The target was a bacterial BrnT family toxin.

Target sequence: MEFEWDDDKSEACLRQRGFDFAYATQVFFDPGRTVLPDDRMIYGEVRYQVYGTVTGRLFVVVFTQRGGRFRIISARKANQREVKRYGRLQN

Starting minibinder sequence: MSEAERRRELFERAMEEVRKKISDPKQRKVAAHFIRSILAMFAALRMPITFDELLEFLEKYMIFHRATELEAEGGDPEEIERLRKMLQ

Backbone model:
């Protein structure tokens, strides 16, 4: 998988949320990840949400597919409601 | 059954549902575009998708597409908001 993103947005995420988009790409390699449609679609561009666990915490990444790459649009930690819905028990 | 054969079957089944519910040829082409995009994305992720999941994705994208069309045409703000609420 190849990834791309706006470097300024990734840096802002790091400053505001404590992780960058490179870190967030780990959600794509979680075998238990869930993919949902994103409801903030822009004209002609199909966007998705992926929920995946990174180091025991659930993250949400909004992305699209462009030219064989996954473009990261945004990334955040999941809230409590999302953890209850999409979180998995770890044994 | 191969993954390619399963994806073709999913596409054809989904298009059968589209033809039952949508008569406008333009909207059928939009639906076909979304179905192909969803299937290609799941294939790129190496993730399976069920028929029911495919229809759930398609339904949300068609609703969002309709809301976007109305907004571009200067349509009724209340209808646009109701469509967007259906996506929550």
């Amino acid at each position: 998988m190849e990834f791309e993103w706006d470097d300024d947005k990734s840096e802002a995420c790091l400053r505001q949320r404590g992780f960058d988009f490179a870190y967030a790409t780990q959600v794509f390699f979680d075998p238990g990840r869930t993919v949902l449609p994103d409801d903030r679609m822009i004209y002609g561009e199909v966007r998705y949400q992926v929920y995946g666990t990174v180091t025991g915490r659930l993250f949400v990444v909004v992305f699209t597919q462009r030219g064989g790459r996954f473009r990261i649009i945004s990334a955040r930690k999941a809230n409590q409601r999302e953890v209850k819905r999409y979180g998995r028990l770890q044994n | 059954m191969s993954e390619a054969e399963r994806r073709r079957e999913l596409f054809e089944r989904a298009m059968e549902e589209v033809r039952k519910k949508i008569s406008d040829p333009k909207q059928r082409k939009v639906a076909a575009h979304f179905i192909r995009s969803i299937l290609a994305m799941f294939a790129a992720l190496r993730m399976p998708i069920t028929f029911d999941e495919l229809l759930e994705f398609l339904e949300k994208y068609m609703i969002f597409h309709r809301a976007t069309e109305l907004e571009a045409e200067g349509g009724d703000p209340e209808e646009i908001e109701r469509l967007r609420k259906m996506l929550q």

All structures and binding effects described here were computed, and none was measured experimentally.

## Variant 1: Y61->A

Binder Y61, on helix 3, lay against target P37, M41, V46 and Y48 and hydrogen-bonded to the backbone of R47. The Y61->A swap decreased predicted affinity relative to the starting design, the first incumbent. Alanine only grazed target M41, and binder S37 lost its backbone hydrogen bond to target Y48, suggesting that the ring had also helped seat helix 2.

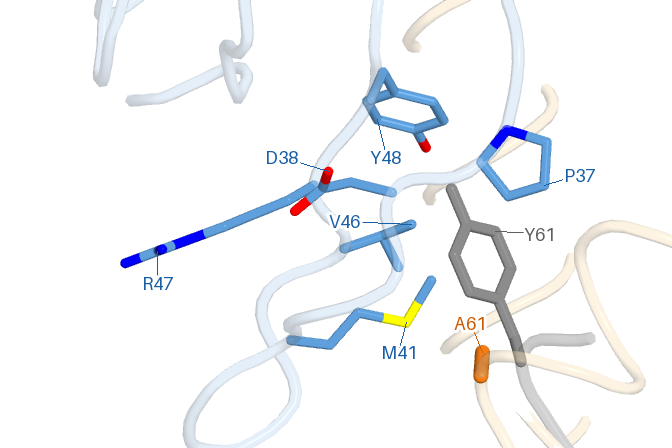
Y61->A beside target P37, D38, M41, V46, R47 and Y48, with the old side chain gray, the new one orange and target residues blue. Only one of the repeated predictions is pictured each time, with dashes for its possible hydrogen bonds; the text counts only contacts that most of the models share.

## Variant 2: Y61->R

Y61->R replaced the same ring with a long, charged side chain. Swapped into the incumbent, it impaired modelled binding. Arginine reached only target V46, while binder F34, S37 and M41 lost contacts with target V46, Y48 and F63, respectively. Length alone was apparently no substitute for a flat ring on this largely nonpolar patch.

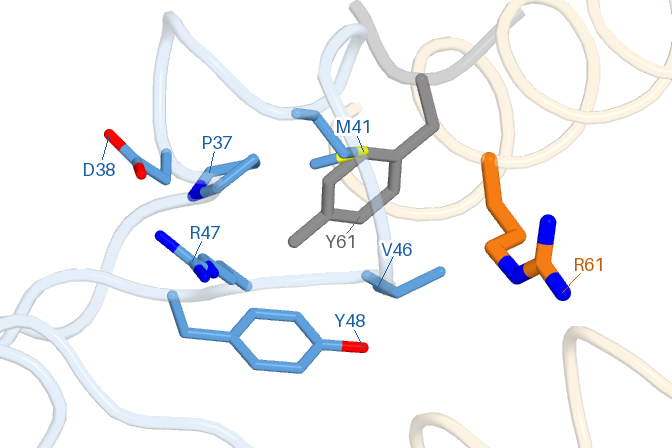
Y61->R beside target P37, M41, V46 and Y48.

## Variant 3: L45->Y and Y61->N

Binder L45, on helix 2, touched target F28 and F70 and made a backbone hydrogen bond to R33. L45->Y came with Y61->N, which removed the ring beside target P37. Together they severely undermined the predicted interaction, leaving no reliable binding arrangement. Crowding at 45 or lost packing at 61 could have been responsible.

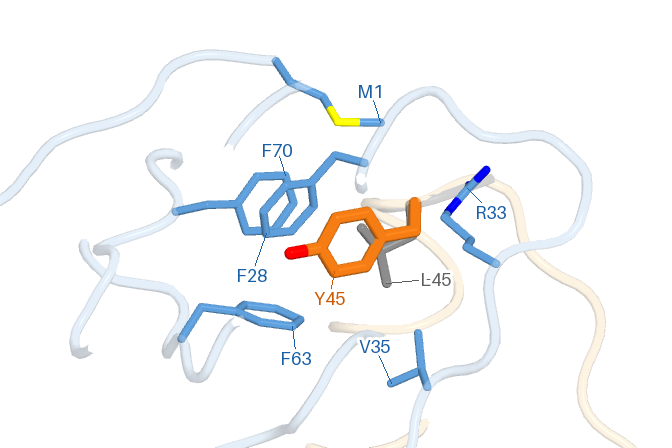
L45->Y laid onto the earlier pose, near target F28, R33 and F70.

## Variant 4: T68->S

Binder T68, on helix 3, rested against target Y43. T68->S, which removed a methyl group and kept the hydroxyl, rendered the binder more potent in the prediction and was carried forward. Serine made no persistent target contact in this model, so the contacts did not explain the gain.

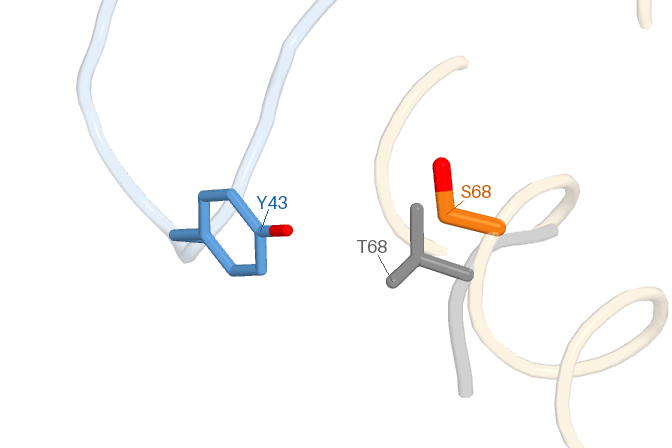
T68->S beside target Y43.

## Variant 5: Y61->A with S68 in place

In the new incumbent, binder Y61 still met target P37, M41, V46, R47 and Y48. Variant Y61->A behaved as a badly compromised binder in the model. Alanine merely brushed target M41, and binder I38 lost its backbone hydrogen bond to target Y48, again hinting that the damage spread to helix 2.

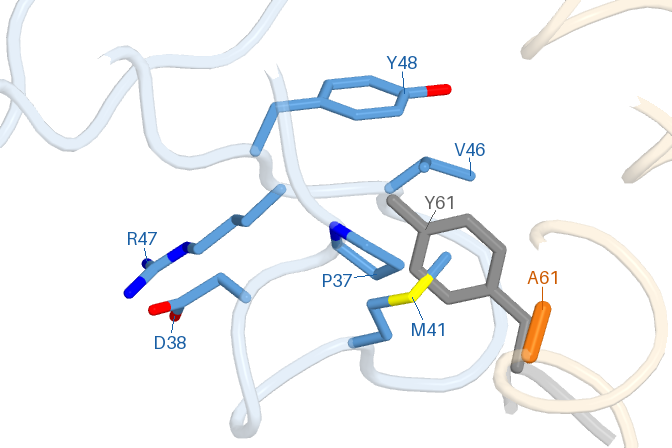
Y61->A near target P37, M41, V46 and Y48.

## Variant 6: F42->H

Binder F42, on helix 2, leaned on target V35. The F42->H swap sharply decreased predicted affinity, and the binder could not be placed with confidence. Histidine is also aromatic, but smaller and much more polar, and probably made a poor partner for valine.

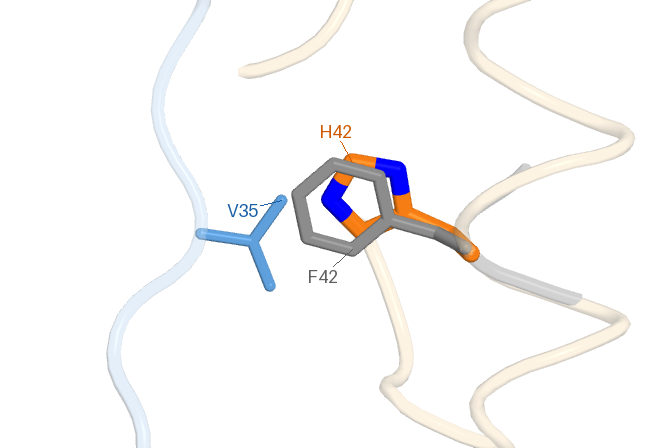
F42->H beside target V35.

## Variant 7: I38->R

Binder I38, on helix 2, shared a backbone hydrogen bond with target Y48. Introduced into the incumbent, I38->R greatly impaired computed binding, and no dependable complex emerged. Arginine could in principle have kept a backbone bond, so the likelier problem was fitting its length and charge where isoleucine had been.

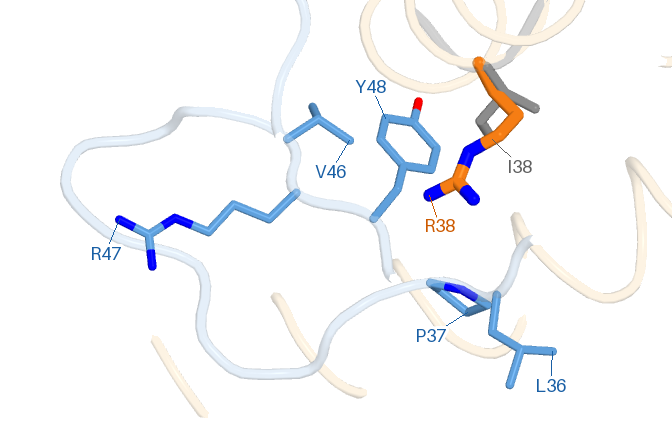
I38->R laid onto the earlier pose, near target L36, P37, V46 and Y48.

## Variant 8: S23->K and M47->I

S23->K changed a binder loop residue with no lasting target contact, and M47->I changed another that lay against target R33 and V35. Due to the pair, the predicted interaction was heavily undermined and its geometry became uncertain. Trading flexible methionine for branched isoleucine at the interface seemed the likelier cause, although neither swap was tried alone.

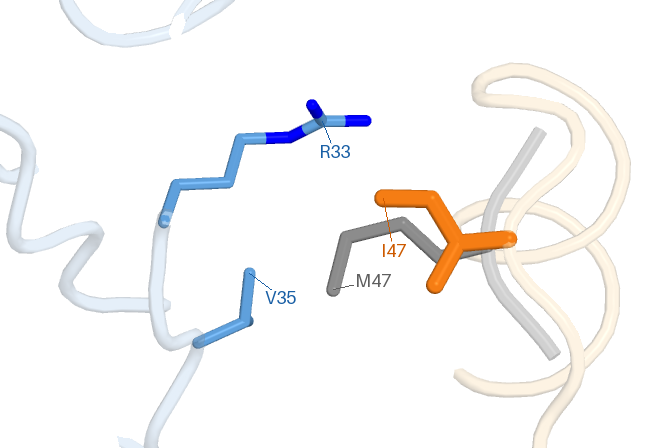
M47->I laid onto the earlier pose, beside target R33 and V35.

## Variant 9: F34->S

Binder F34, on helix 2, covered target M41 and V46. F34->S was predicted to render the binder far less potent. Serine held no steady contact, binder S37 left target V46, and both S37 and I38 lost their backbone hydrogen bonds to target Y48. The phenyl ring probably anchored this stretch of helix.

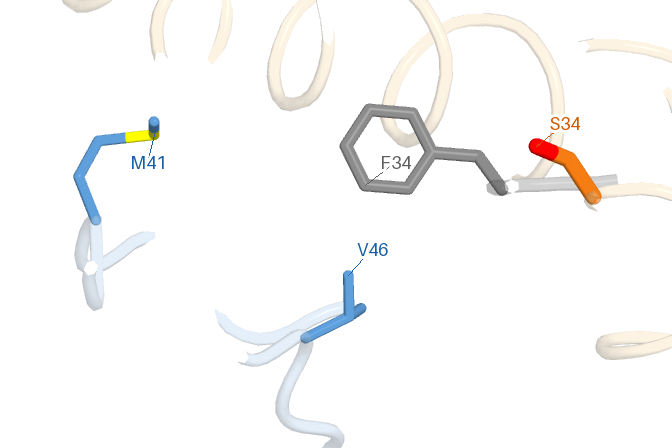
F34->S beside target M41 and V46.

## Variant 10: A40->S

Binder A40, on helix 2, only just reached target Q65. Variant A40->S behaved as an improved binder in the model and became the incumbent, retaining S68. Serine hydrogen-bonded to Q65, so the gain plausibly came from giving a nearby amide a polar partner with little added bulk.

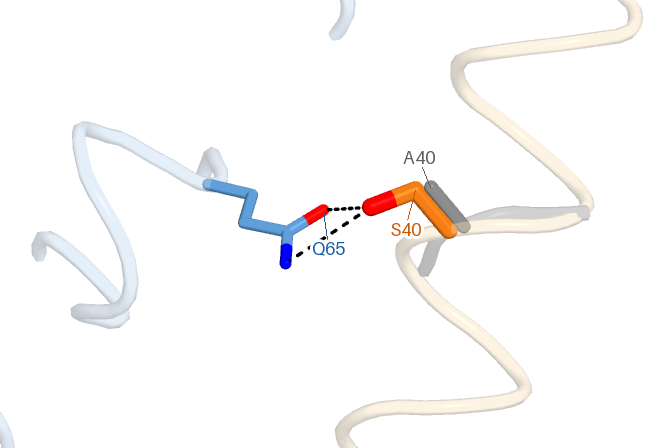
A40->S beside target Q65.

## Variant 11: Y61->A with S40 and S68 in place

Binder Y61 had kept its contacts with target P37, M41, V46, R47 and Y48. Here too, Y61->A greatly decreased predicted affinity. Alanine did pack against target M41, but binder S37 slipped off target V46, and the backbone bonds from S37 and I38 to target Y48 disappeared. The new serines evidently could not compensate.

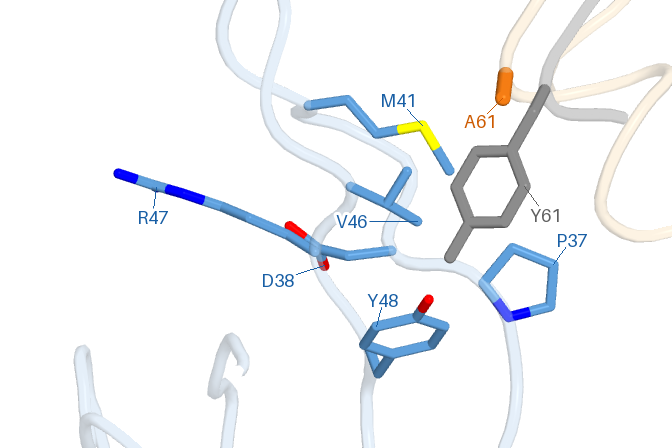
Y61->A shown with target P37, M41, V46 and Y48.

## Variant 12: Y61->A and L87->E

The same tyrosine swap, Y61->A, was paired with L87->E in the binder's C-terminal loop, where leucine had grazed target D39. Swapped in together, they boosted predicted binding, and both were carried forward.

Binder A61 touched target P37, while E87 only skimmed target R85. Elsewhere, binder H33 gained packing against target V46 and a hydrogen bond to the Y43 backbone, and binder H65 met target I42. Binder F42 and F64 let go of target V35 and M41, respectively.

Since Y61->A alone had just failed on the same background, L87->E made the difference, though its own faint contact did not explain how. The pair may have allowed a different seating along the target loop around Y43. Whether E87 would have helped with tyrosine still present was not tested.

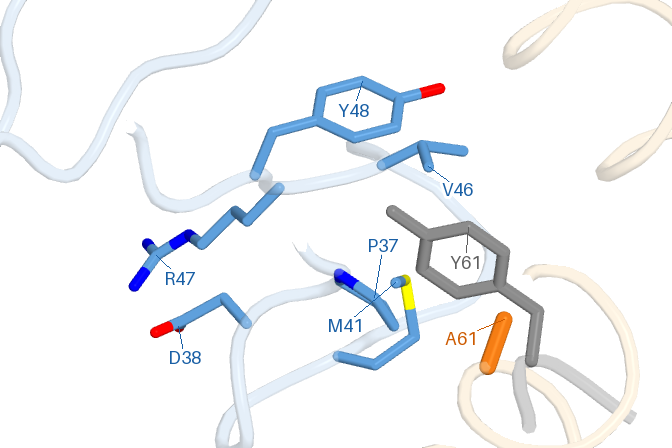
Y61->A, from the paired swap, near target P37, M41, V46 and Y48.

## Variant 13: M41->I

Binder M41, on helix 2, sat among target V35, Y48 and F63, with a backbone hydrogen bond to Q65. After M41->I the predicted interaction was essentially undisturbed, and the incumbent stayed. Isoleucine contacted target Y48, F63 and Q65, while binder F42 regained target V35, perhaps covering for the contact methionine had supplied.

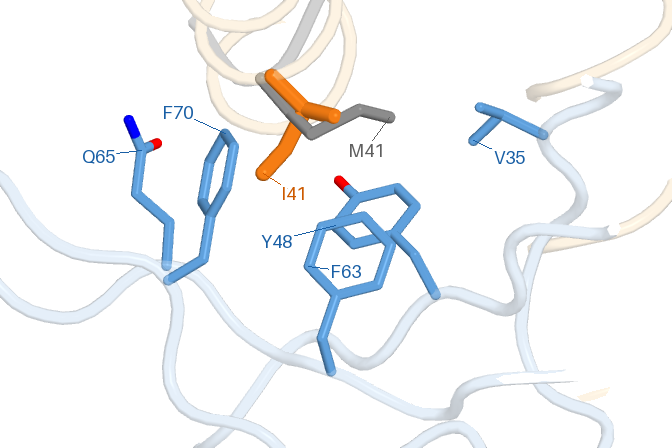
M41->I among target V35, Y48, F63, Q65 and F70.

## Variant 14: V30->W and A61->S

Binder V30, on helix 2, touched target Y43, and binder A61 touched target P37. V30->W with A61->S rendered the binder much less potent in the prediction, and its pose moved. Tryptophan lay on target M41 and G44, while serine scarcely reached that methionine. Binder H33 lost target Y43 and V46, bonding to the G44 backbone instead. The bulky indole may have displaced the helix, but the serine's share could not be separated.

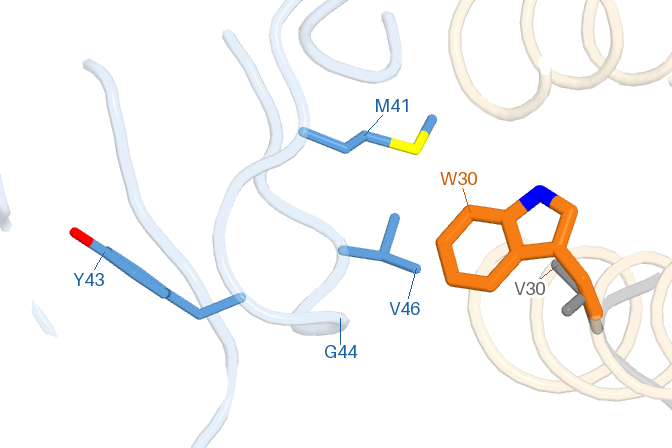
V30->W near target M41, Y43, G44 and V46.

## Variant 15: M86->I

Binder M86, in the C-terminal loop, had no stable contact with the target. Variant M86->I was modelled as roughly equivalent to the incumbent and was not kept. Isoleucine found no partner either, consistent with a position outside the interface.

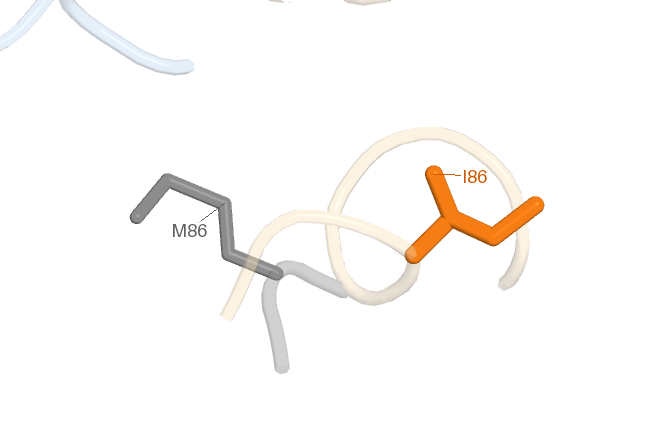
M86->I with the old binder laid onto the new pose and no target residue close enough to draw.

## Variant 16: S37->V

Binder S37, on helix 2, lay against target V46 and held Y48 through both backbone and side-chain hydrogen bonds. The S37->V swap steeply decreased computed affinity. Valine kept only the V46 contact, and binder V30 and H33 lost target Y43. Renewed packing by binder F42 and F64 did not make up for this. The site appeared to need serine's hydroxyl, its small size, or both.

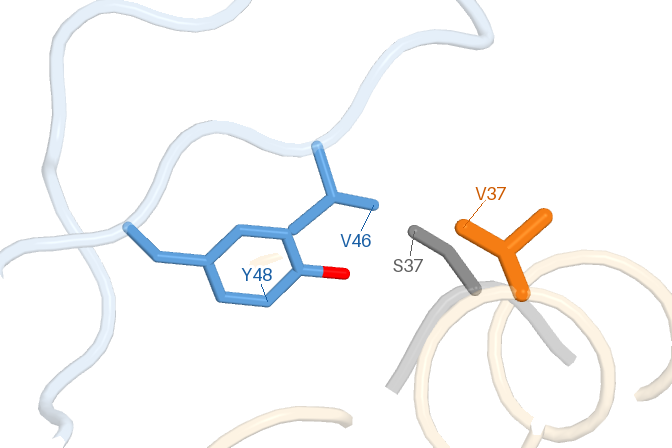
S37->V beside target V46 and Y48.

## Variant 17: M41->L

M41->L replaced the binder methionine that met target V35, Y48, F63 and Q65. Placed in the incumbent, it did not appreciably alter predicted binding, and methionine was retained. Leucine nestled against target Y48, F63 and F70, although binder S37 lost its side-chain bond to Y48. As with isoleucine, this aromatic pocket seemed to accept another hydrophobe of similar size.

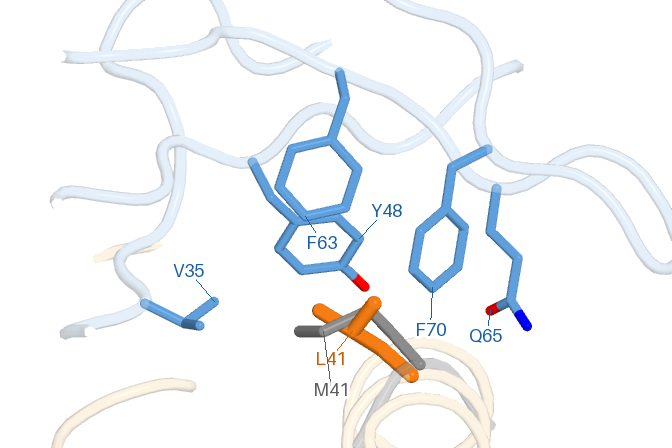
M41->L among target V35, Y48, F63, Q65 and F70.

## Variant 18: A61->N

Binder A61 rested on target P37. Due to A61->N, the modelled interaction was undermined. Asparagine contacted target M41 instead, binder F64 returned to that residue, and binder H65 lost target I42. A larger, polar side chain may have partly undone the seating that helix 3 had adopted with A61 and E87.

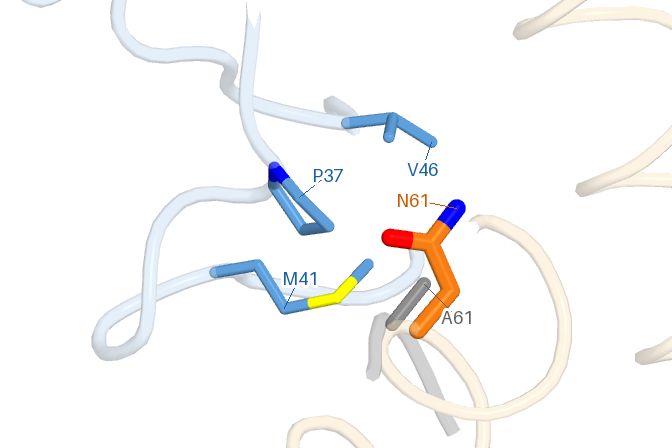
A61->N near target P37, M41 and V46.

## Variant 19: S40->R and L45->F

Binder S40 hydrogen-bonded to target Q65, while binder L45 fitted against target M1, F28 and F70, with a backbone bond to R33. S40->R with L45->F was predicted to render the binder far less potent, and gave no trustworthy pose. Both swaps added bulk, so crowding was plausible, but neither could be blamed individually.

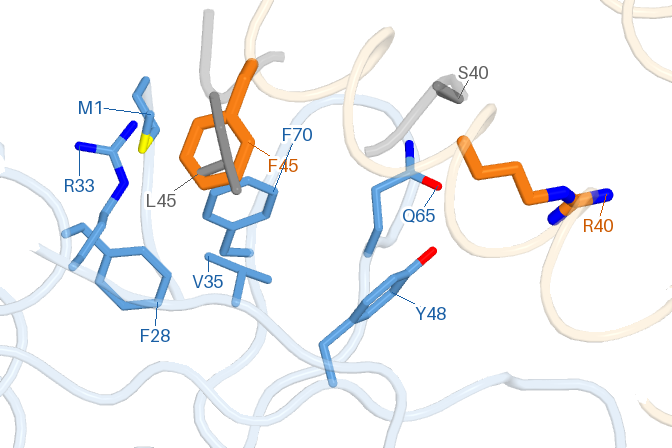
L45->F and S40->R near target M1, F28, R33, Q65 and F70.

## The final design and what the target favored

The best design was variant 12, carrying A40->S, Y61->A, T68->S and L87->E. Its predicted binding was far better than that of the start, and its interface was modelled with confidence.

Final sequence: MSEAERRRELFERAMEEVRKKISDPKQRKVAAHFIRSILSMFAALRMPITFDELLEFLEKAMIFHRASELEAEGGDPEEIERLRKMEQ

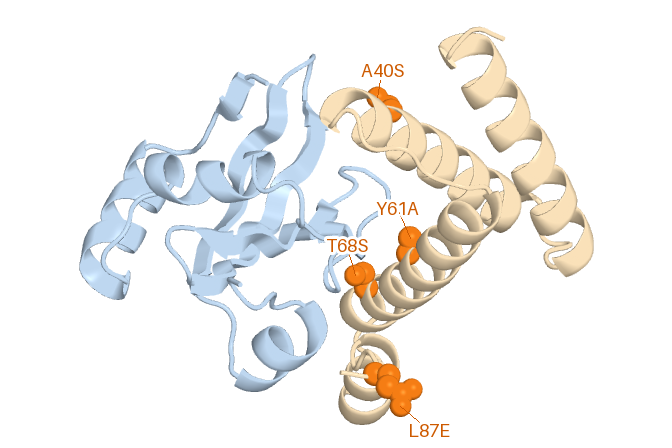
The final complex, with the target pale blue, the binder pale orange and side chains that differ from the start as orange spheres.

The predictions favored a hydrophobic face on binder helix 2: an aromatic F34 against target M41, Y43 and V46, methionine, isoleucine or leucine at 41 against target Y48 and F63, and L45 against target F28 and F70. Small hydroxyl side chains suited binder 37 and 40, bonding to target Y48 and Q65, while binder V30 and H33 held target Y43.

On helix 3, binder F57, K60 and F64 surrounded target P37, and binder H65 and S68, with R84 on helix 4, engaged the target loop from D39 to Y43. Of these, only 68 was varied, with serine preferred to threonine. Binder position 61 depended on context: tyrosine was favored alongside L87, whereas alanine worked alongside E87 and there did better than asparagine.

The predictions disfavored polar or charged replacements for binder F34, I38 and F42, and valine at 37. Extra bulk at 30, 40 or 45 and isoleucine at 47 also looked best avoided, though that evidence came only from paired swaps.